# Heavy- and light-chain swaps in an antibody Fv against a FeoA domain protein

The target was the FeoA domain protein from Planctomycetota.

Target sequence: MSANPVPLDTLKPEDHGVIVDMSGDPCHLKRLQEIGLQVGCNVRMVCPGKPCMICVEGRRLSLRLDEQAEIFVATDDASHC

Starting antibody Fv, each chain numbered sequentially from its first residue: VH: QVQLQESGGDLVKPGGSLRLSCAASGFTFSYLEMNWVRQAPGKGLEWLSSIRPRSGKTNYADSVKGRFTISRDNAKNSLYLQMNSLRAEDTAVYYCARIPSVVKLSGGSYYWGQGTLVTVSS VL: QSALTQPPSASGSPGQSVTISCTGTSSDLGGLDYVSWYQQHPGKAPKLMIYEVSKRASGVPDRFSGSKSGNTASLTVSGLQAEDEADYFCSSITRSNKYVFGGGTKLTVL

Co-folded model of the target and the binder:
Amino acid sequence: MSANPVPLDTLKPEDHGVIVDMSGDPCHLKRLQEIGLQVGCNVRMVCPGKPCMICVEGRRLSLRLDEQAEIFVATDDASHC
Amino acid sequence: QVQLQESGGDLVKPGGSLRLSCAASGFTFSYLEMNWVRQAPGKGLEWLSSIRPRSGKTNYADSVKGRFTISRDNAKNSLYLQMNSLRAEDTAVYYCARIPSVVKLSGGSYYWGQGTLVTVSS
Amino acid sequence: QSALTQPPSASGSPGQSVTISCTGTSSDLGGLDYVSWYQQHPGKAPKLMIYEVSKRASGVPDRFSGSKSGNTASLTVSGLQAEDEADYFCSSITRSNKYVFGGGTKLTVL
């Protein structure tokens, strides 16, 4: 049984996850898709914050996550099972 | 199996109030944007409202804004619609649903309930 | 009064193809490539058939296909079968994050 997804911005440095859902403003979500951030992507948290830095498909991205883009990730089967 | 089940539909008089519930089972509700959609008898579909999974930010169709309030309880995997100042034109089957959004590429996670009938009549 | 315009009806014989159109404004369809198509049999909830213009939902046969050109989206049902007789609705998301539906098309298999 997989753990419940958590918000991307709650990951600690070096946590890994797979994006399982994105909600938010359509224009902002489309821009995120265009830079390669979409459901199914593997992500690693590099530096939490506002903005945060994540690693996606070997590339580092700086993201401002707020109510304009709500991103959830599934983590490994840890304490959330 | 994945299921959304609406409840609370009833016959009410104009000006009355009614609260609809939608229970989710077989999937995790808490990270999904959820919606209410209605269908008047013999008519098409009308989107009513949405609610974000984390912020709780809501959006409403003009036809119900100020009269209807969407809410959610993620711990109970439940979605609600409080309907006030009901009118005859609010008579419809009400569905809770997860519907496709921008940038979602998975096709396996979009569900509708079976609906609950609300009749507004004197 | 729907924000997306569909013909009220369409028909075809078994084995033929039928195309259902869905036309909106540039703010409804032309600026975003996120059109969905739903099938609804009498007394049933809508079922998602197509999302993101042309992607089939899980379990939907490949005889259902979608496309979009400008402000018009199309659903094509090929190899018509009796069970395809239903109402079909298009939907989209506006730039103000509101969802809109077409008025529906009743597909009759002759």

Every structure and every binding outcome below was computed from models, not measured, and should be read as a prediction.

## Step 1: heavy-chain Y31D and S55K, light-chain I93Y

This step combined heavy-chain Y31D in CDR-H1, heavy-chain S55K in CDR-H2 and light-chain I93Y in CDR-L3. Honestly, the triple mutant looked like a large step backward in the predictions, and the reference stayed as it was. Heavy-chain Tyr31 had packed against target Pro5, Val20, Asp21 and Phe72; Ser55 had hydrogen-bonded to Glu70 through both backbone and side chain; light-chain Ile93 had rested on Pro26. None of the replacements could be placed reliably. Asp31 would probably have suffered from giving up the aromatic ring and bringing negative charge near Asp21, but the three swaps were not separated.

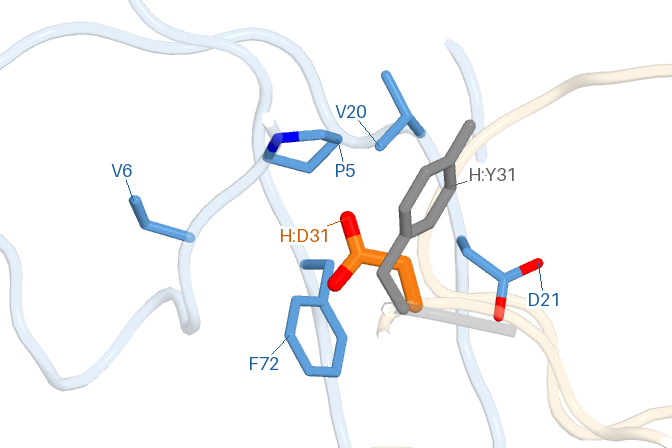
Heavy-chain Y31D laid onto the earlier design's pose, with the old side chain in gray, the new one in orange and target Pro5, Val6, Val20, Asp21 and Phe72 in blue. Dashes in these pictures mark polar contacts in a single prediction; the text goes by what most predictions agree on, which may be fewer bonds.

## Step 2: heavy-chain L32N and P53L, light-chain R95F

The swaps were heavy-chain L32N in CDR-H1, heavy-chain P53L in CDR-H2 and light-chain R95F in CDR-L3. Grafting them onto the reference was predicted to loosen its grip on the target severely, so none was kept. Heavy-chain Leu32 had packed on target Asp21 and Pro53 on Phe72; Asn32 held no lasting contact, and Leu53 only grazed Asp21. Light-chain Phe95 did settle against Cys27. The binder shifted, however, and heavy-chain Tyr31 lost Pro5 and Asp21 while Thr28 lost its hydrogen bond to Asn4. New links from heavy-chain Arg52 to Asp21 and from the Lys104 backbone to Gln33 evidently did not compensate.

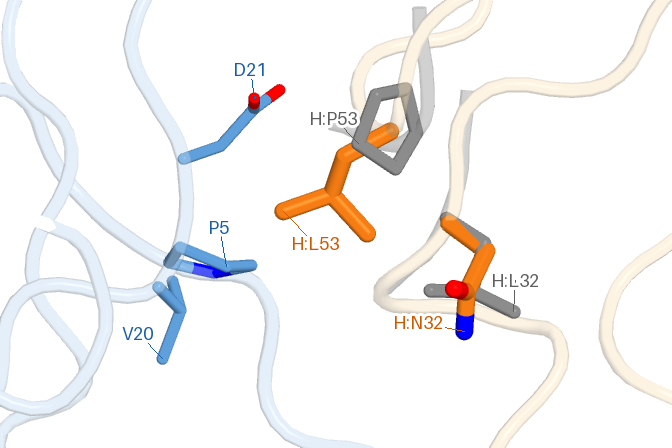
Heavy-chain P53L and L32N, with the old binder laid onto the new pose and target Pro5, Val20 and Asp21 shown.

## Step 3: heavy-chain L32Y and R52P, light-chain N97L

Entry L32Y and R52P (heavy-chain) with N97L (light-chain) — predicted effect: strongly unfavorable for binding. The reference was retained. Heavy-chain Arg52, in CDR-H2, had packed on target Gly24 and Glu70, formed a salt bridge with Glu70 and hydrogen-bonded to the backbone of Glu67. Leu32 had packed on Asp21, and light-chain Asn97 on Pro26. No dependable placement emerged for the new residues. Proline offers Glu70 no polar side chain, which may have contributed, though the share of each swap is unknown.

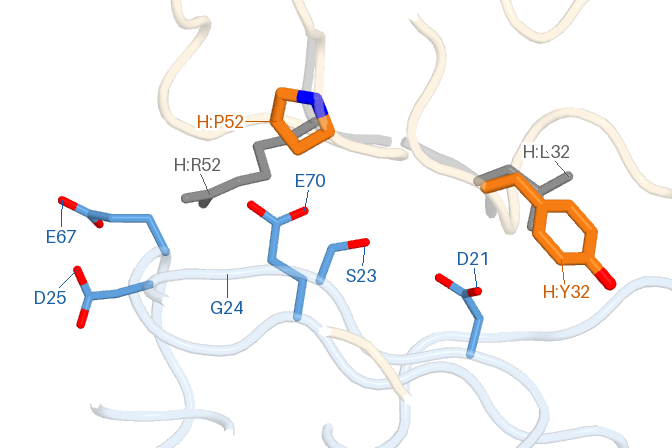
Heavy-chain R52P and L32Y laid onto the earlier design's pose, with target Asp21, Ser23, Gly24, Asp25, Glu67 and Glu70 shown.

## Step 4: light-chain A57P

The single swap was light-chain A57P, in CDR-L2. Honestly, this mutant looked like a wash in the predictions, and the reference did not change. Neither Ala57 nor Pro57 kept a stable contact with the target. A residue lying away from the interface would be expected to have little direct influence.

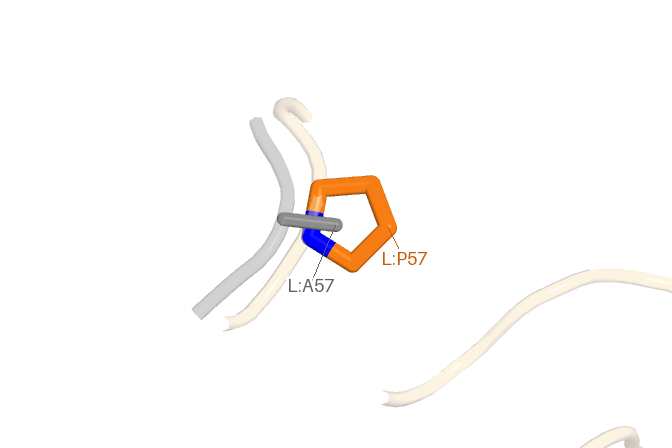
Light-chain A57P, with no target residue close enough to be drawn.

## Step 5: heavy-chain G107S

Grafting heavy-chain G107S, in CDR-H3, onto the reference was predicted to leave its grip on the target essentially unchanged, and the swap was not carried forward. Both Gly107 and Ser107 lacked a lasting target contact, so the added hydroxyl probably had nothing on the target to engage.

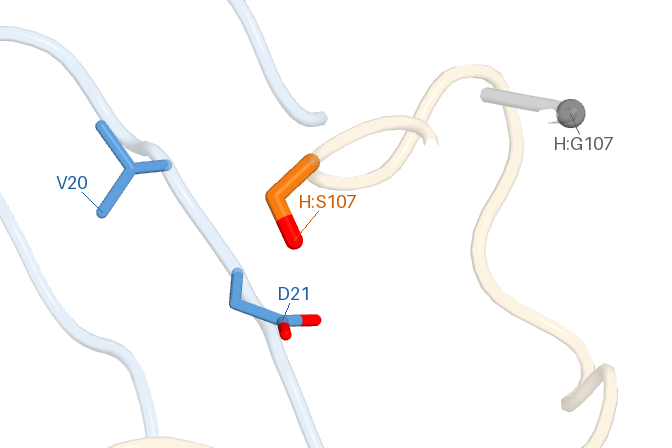
Heavy-chain G107S, with the old binder laid onto the new pose and target Val20 and Asp21 shown.

## Step 6: heavy-chain L105S

Entry L105S (heavy-chain, CDR-H3) — predicted effect: favorable for binding. It was carried forward into a new reference. The swapped residue itself explained little, since Leu105 and Ser105 alike only brushed target Val39. The visible gains lay nearby: heavy-chain Pro53 now packed on Ser23 as well as Phe72, and the Lys104 backbone hydrogen-bonded to Gln33. The benefit may therefore have been indirect, through a small resettling of the binder.

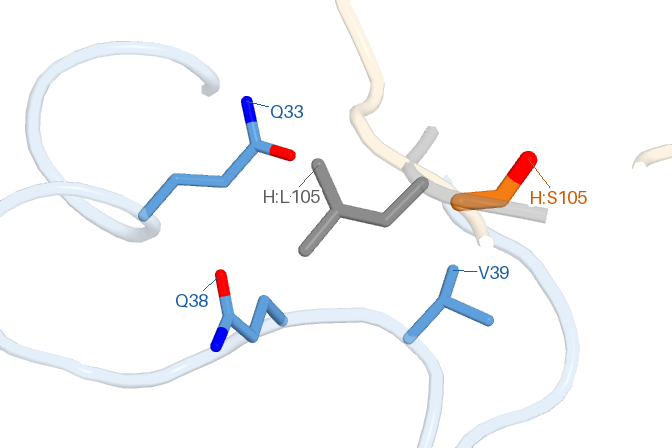
Heavy-chain L105S, with target Gln33, Gln38 and Val39 shown.

## Step 7: heavy-chain L32Y

This step tried heavy-chain L32Y alone. Honestly, the mutant looked like a large step backward in the predictions, and the reference with Ser105 stood. Leu32 had by then only a marginal contact with target Asp21, and Tyr32 had no steady one. The larger effect was on its neighbor: as the binder shifted, heavy-chain Tyr31 lost its packing on Pro5, Val20 and Asp21. A new salt bridge between heavy-chain Arg52 and Asp21 did not rescue the design. The bulkier, more polar tyrosine probably fitted poorly here.

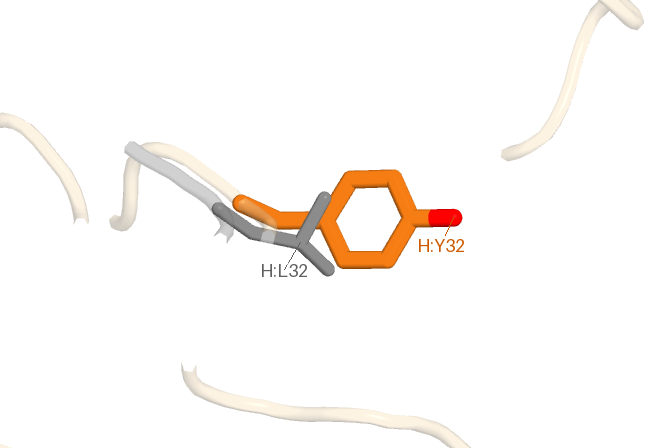
Heavy-chain L32Y, with the old binder laid onto the new pose and no target residue close enough to be drawn.

## Step 8: heavy-chain L32M, K57R and V103Y

Grafting heavy-chain L32M (CDR-H1), K57R (CDR-H2) and V103Y (CDR-H3) onto the reference was predicted to loosen its grip on the target severely, and all three were dropped. Val103 had packed on target Met22, while Leu32 and Lys57 had touched Asp21 and Glu67 only lightly. The model gave no trustworthy position for any replacement. Tyrosine is much larger than valine and may not have fitted beside Met22, but the combination leaves the cause open.

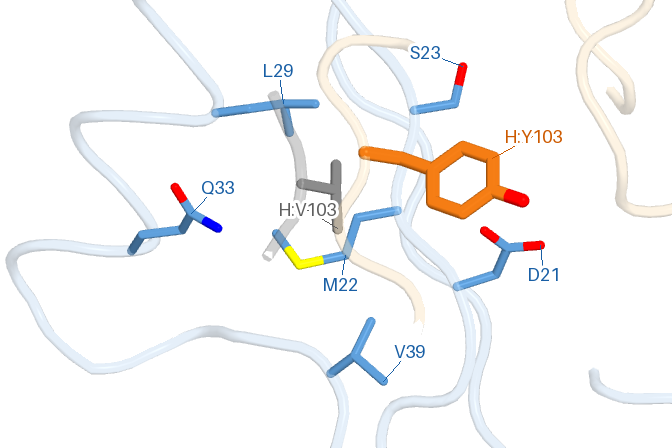
Heavy-chain V103Y, with target Asp21, Met22, Ser23, Leu29, Gln33 and Val39 shown.

## Step 9: light-chain G30L

Entry G30L (light-chain, CDR-L1) — predicted effect: favorable for binding. Leu30 joined Ser105 in the reference. Gly30 had made no lasting contact, whereas Leu30 packed on target Pro26 and Lys30, and light-chain Ile93 regained packing on Pro26. The likely reason is simple: leucine supplied a nonpolar side chain where glycine had none.

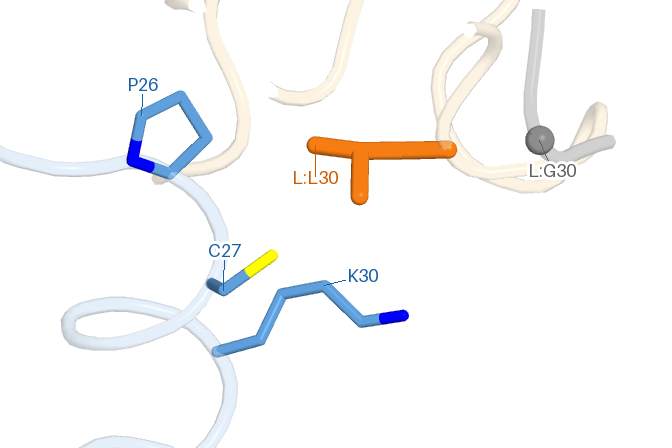
Light-chain G30L, with target Pro26, Cys27 and Lys30 shown.

## Step 10: light-chain A57P

Light-chain A57P was tried again, now on the newer reference. Honestly, it looked like a wash in the predictions once more, and it was left out. Residue 57 had no stable target contact before or after, consistent with a position outside the interface.

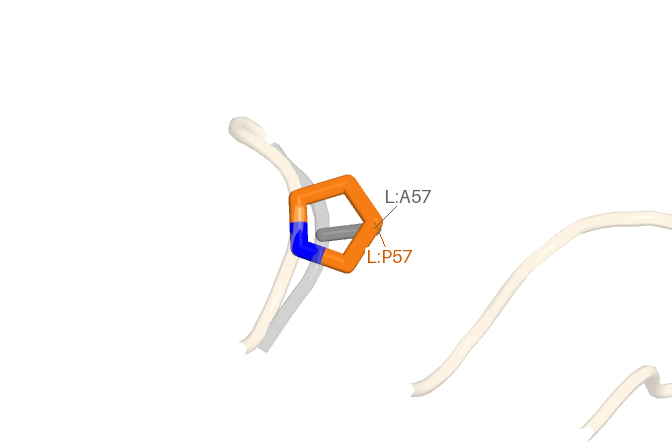
Light-chain A57P on the newer reference, with no target residue close enough to be drawn.

## Step 11: heavy-chain Y31G and S55N, light-chain L30M

Grafting heavy-chain Y31G and S55N with light-chain L30M onto the reference was predicted to loosen its grip on the target, a plain loss, and the swaps were discarded. Gly31 merely skimmed target Asp21, Ser23 and Phe72, where Tyr31 had packed firmly. Asn55 kept the bonds to Glu70 and added one to the Glu67 backbone; light-chain Met30 kept Pro26 and Lys30 and added Cys27. Yet heavy-chain Arg52 lost its salt bridge to Glu70. Loss of the tyrosine ring is a plausible contributor, though not an isolated one.

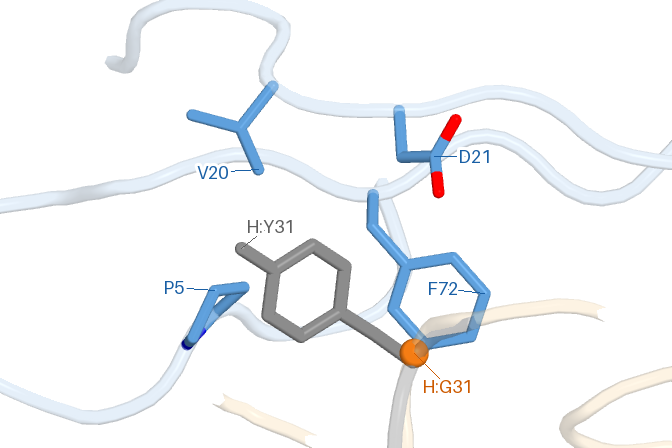
Heavy-chain Y31G, with target Pro5, Val20, Asp21 and Phe72 shown.

## Step 12: heavy-chain F29I, I99L and G107S

Entry F29I (CDR-H1), I99L and G107S (both CDR-H3), all heavy-chain — predicted effect: favorable for binding. All three entered the reference. None of these positions had a steady target contact before or after. Elsewhere, heavy-chain Leu32 packed on target Asp21 again, while light-chain Ile93 let go of Pro26. The contacts do not fully explain the gain. G107S alone had been neutral on an earlier reference, but that does not settle which swap mattered here.

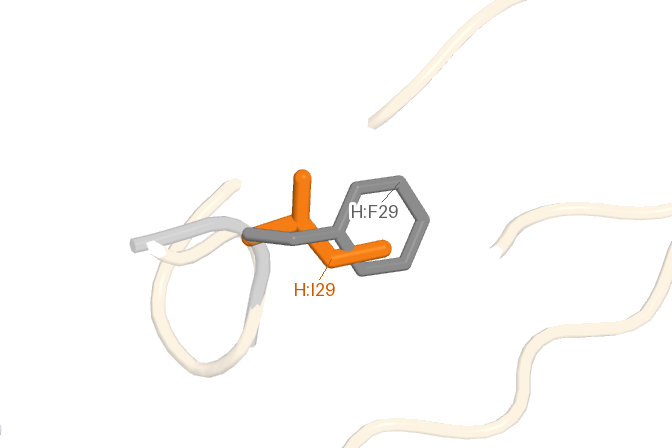
Heavy-chain F29I, with no target residue close enough to be drawn.

## Step 13: heavy-chain P53R

The swap was heavy-chain P53R, in CDR-H2. Honestly, this mutant looked like a large step backward in the predictions, and Pro53 remained. Arg53 kept the packing on target Ser23 and Phe72 and even added a hydrogen bond to Ser23. Its neighbors fared less well: Leu32 lost Asp21, Arg52 lost its packing on Glu70, and Arg54 lost its backbone hydrogen bond to Glu70. A long, charged side chain in place of compact proline probably disturbed them.

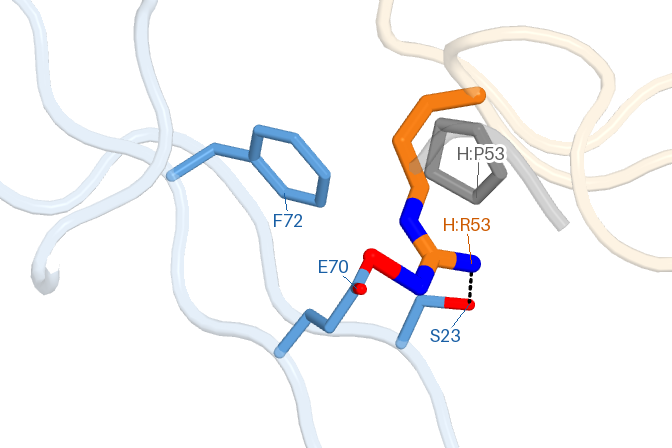
Heavy-chain P53R, with target Ser23, Glu70 and Phe72 shown.

## Step 14: heavy-chain Y31H, S55D and V103S

Grafting heavy-chain Y31H, S55D and V103S onto the reference was predicted to loosen its grip on the target severely, and none was adopted. His31 kept target Pro5 and Phe72 but lost Val20 and Asp21. Ser103 still packed on Met22. Asp55 retained only the backbone hydrogen bond to Glu70, and its negative charge sat close to that residue's own, a likely source of repulsion. Heavy-chain Arg54 also lost Phe72, and light-chain Tyr34 lost Lys30. The swaps' separate effects remain unknown.

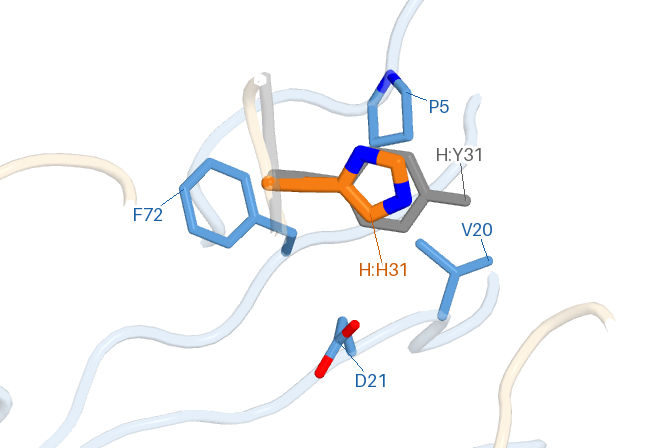
Heavy-chain Y31H, with target Pro5, Val20, Asp21 and Phe72 shown.

## Step 15: heavy-chain R52N

Entry R52N (heavy-chain, CDR-H2) — predicted effect: neutral for binding. Arg52 stayed in the reference. Arginine had bridged to target Glu70, packed on Gly24 and Glu70, and hydrogen-bonded to the backbones of Gly24 and Glu67. Asn52 kept packing on Glu70 and hydrogen-bonded to it, while heavy-chain Ser55 gained packing on Glu67. A polar, uncharged side chain may thus have been enough here.

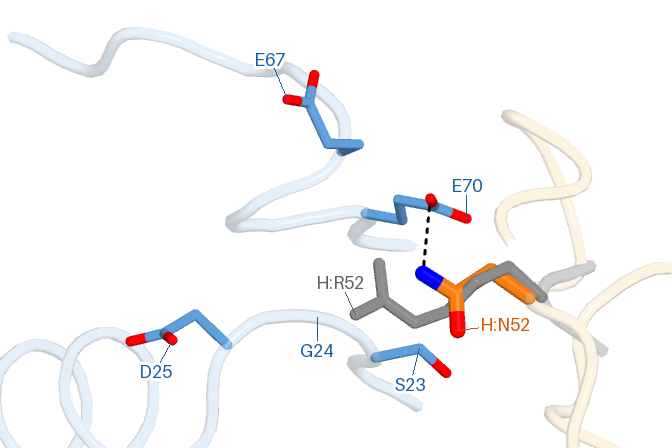
Heavy-chain R52N, with target Ser23, Gly24, Asp25, Glu67 and Glu70 shown.

## Step 16: heavy-chain S30I, L32P and R52G

This step joined heavy-chain S30I and L32P in CDR-H1 with R52G in CDR-H2. Honestly, the triple mutant looked like a large step backward in the predictions, and the reference was unchanged. Leu32's packing on target Asp21 and Arg52's several bonds around Glu70 were at stake, and no replacement could be positioned with confidence. Glycine, unlike asparagine, has no side chain to offer Glu70, which may be part of the reason.

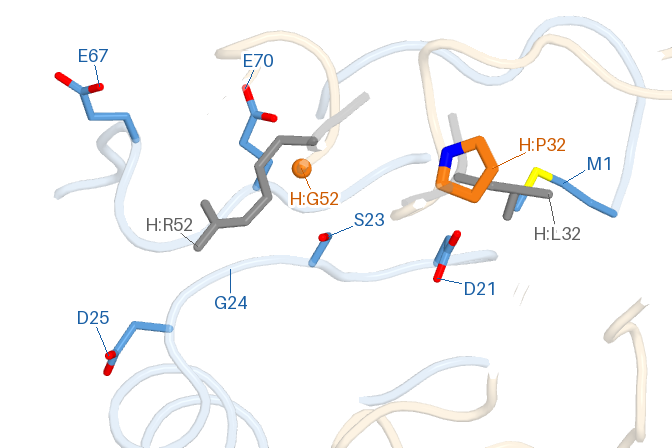
Heavy-chain R52G and L32P, with target Met1, Asp21, Ser23, Gly24, Asp25, Glu67 and Glu70 shown.

## Step 17: heavy-chain S30I

Grafting heavy-chain S30I alone onto the reference was predicted to loosen its grip on the target severely, and Ser30 was kept. Ser30 had only skirted target Asn4 and Phe72; Ile30 stayed near Phe72 alone, and heavy-chain Leu32 lost its packing on Asp21. Bulkier, nonpolar isoleucine may have unsettled this loop, though the few contacts lost hardly account for so large a drop.

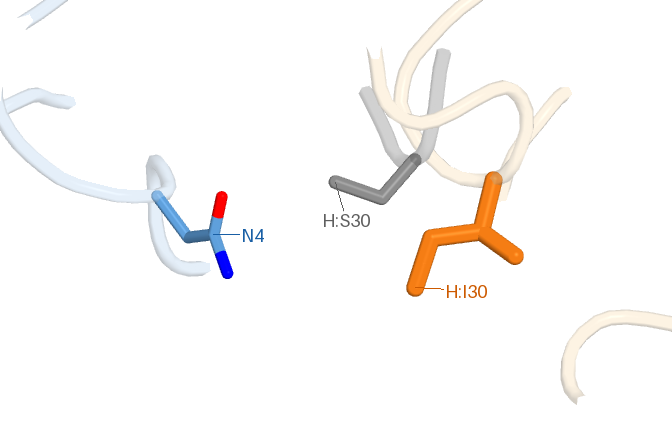
Heavy-chain S30I, with target Asn4 shown.

## The best design

The best design carried heavy-chain F29I, I99L, L105S and G107S with light-chain G30L, and was predicted to bind far better than the start.

Final sequence: VH: QVQLQESGGDLVKPGGSLRLSCAASGFTISYLEMNWVRQAPGKGLEWLSSIRPRSGKTNYADSVKGRFTISRDNAKNSLYLQMNSLRAEDTAVYYCARLPSVVKSSSGSYYWGQGTLVTVSS VL: QSALTQPPSASGSPGQSVTISCTGTSSDLLGLDYVSWYQQHPGKAPKLMIYEVSKRASGVPDRFSGSKSGNTASLTVSGLQAEDEADYFCSSITRSNKYVFGGGTKLTVL

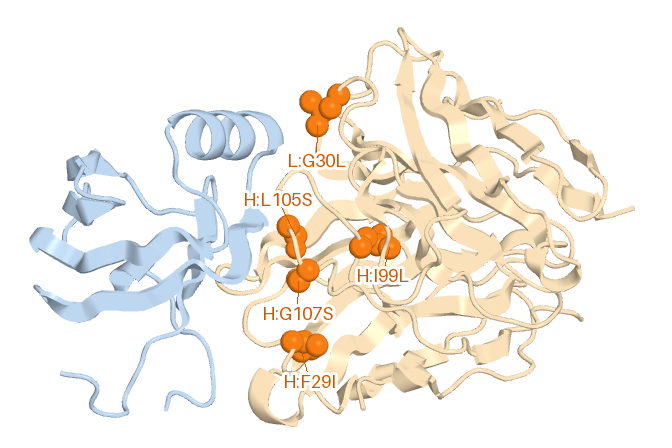
The whole final complex, with the target in pale blue, the binder in pale orange and the side chains that differ from the start as orange spheres.

## What this target wants from a binder

The predictions favored keeping heavy-chain Tyr31, an aromatic side chain set among target Pro5, Val20, Asp21 and Phe72. Asp, Gly and His all appeared in losing designs, though always with other swaps. Beside it, Leu32 was best left alone: Tyr failed by itself, and Asn, Met and Pro failed in combinations. Ser30 also looked worth keeping over isoleucine.

In CDR-H2, the Glu70 region favored a polar partner at heavy-chain position 52, where Arg and Asn were predicted to be equivalent; Pro and Gly appeared only in failed combinations. Pro53 was preferred to Arg, and Leu did poorly in company. Ser55 suited Glu70, and an added negative charge there is best avoided. Arg54 and Arg98, which paired with target Asp9 and Asp21, were never varied, so their importance is inferred from contacts alone.

Around target Pro26 and Lys30, the predictions favored a nonpolar side chain at light-chain position 30. Val103 of the heavy chain, against Met22, was not improved by Tyr or Ser, both tested only in combinations. Serine at heavy-chain position 105 helped by itself, whereas the gain from F29I, I99L and G107S belongs to the group. Light-chain position 57 appeared not to matter for the one swap tried.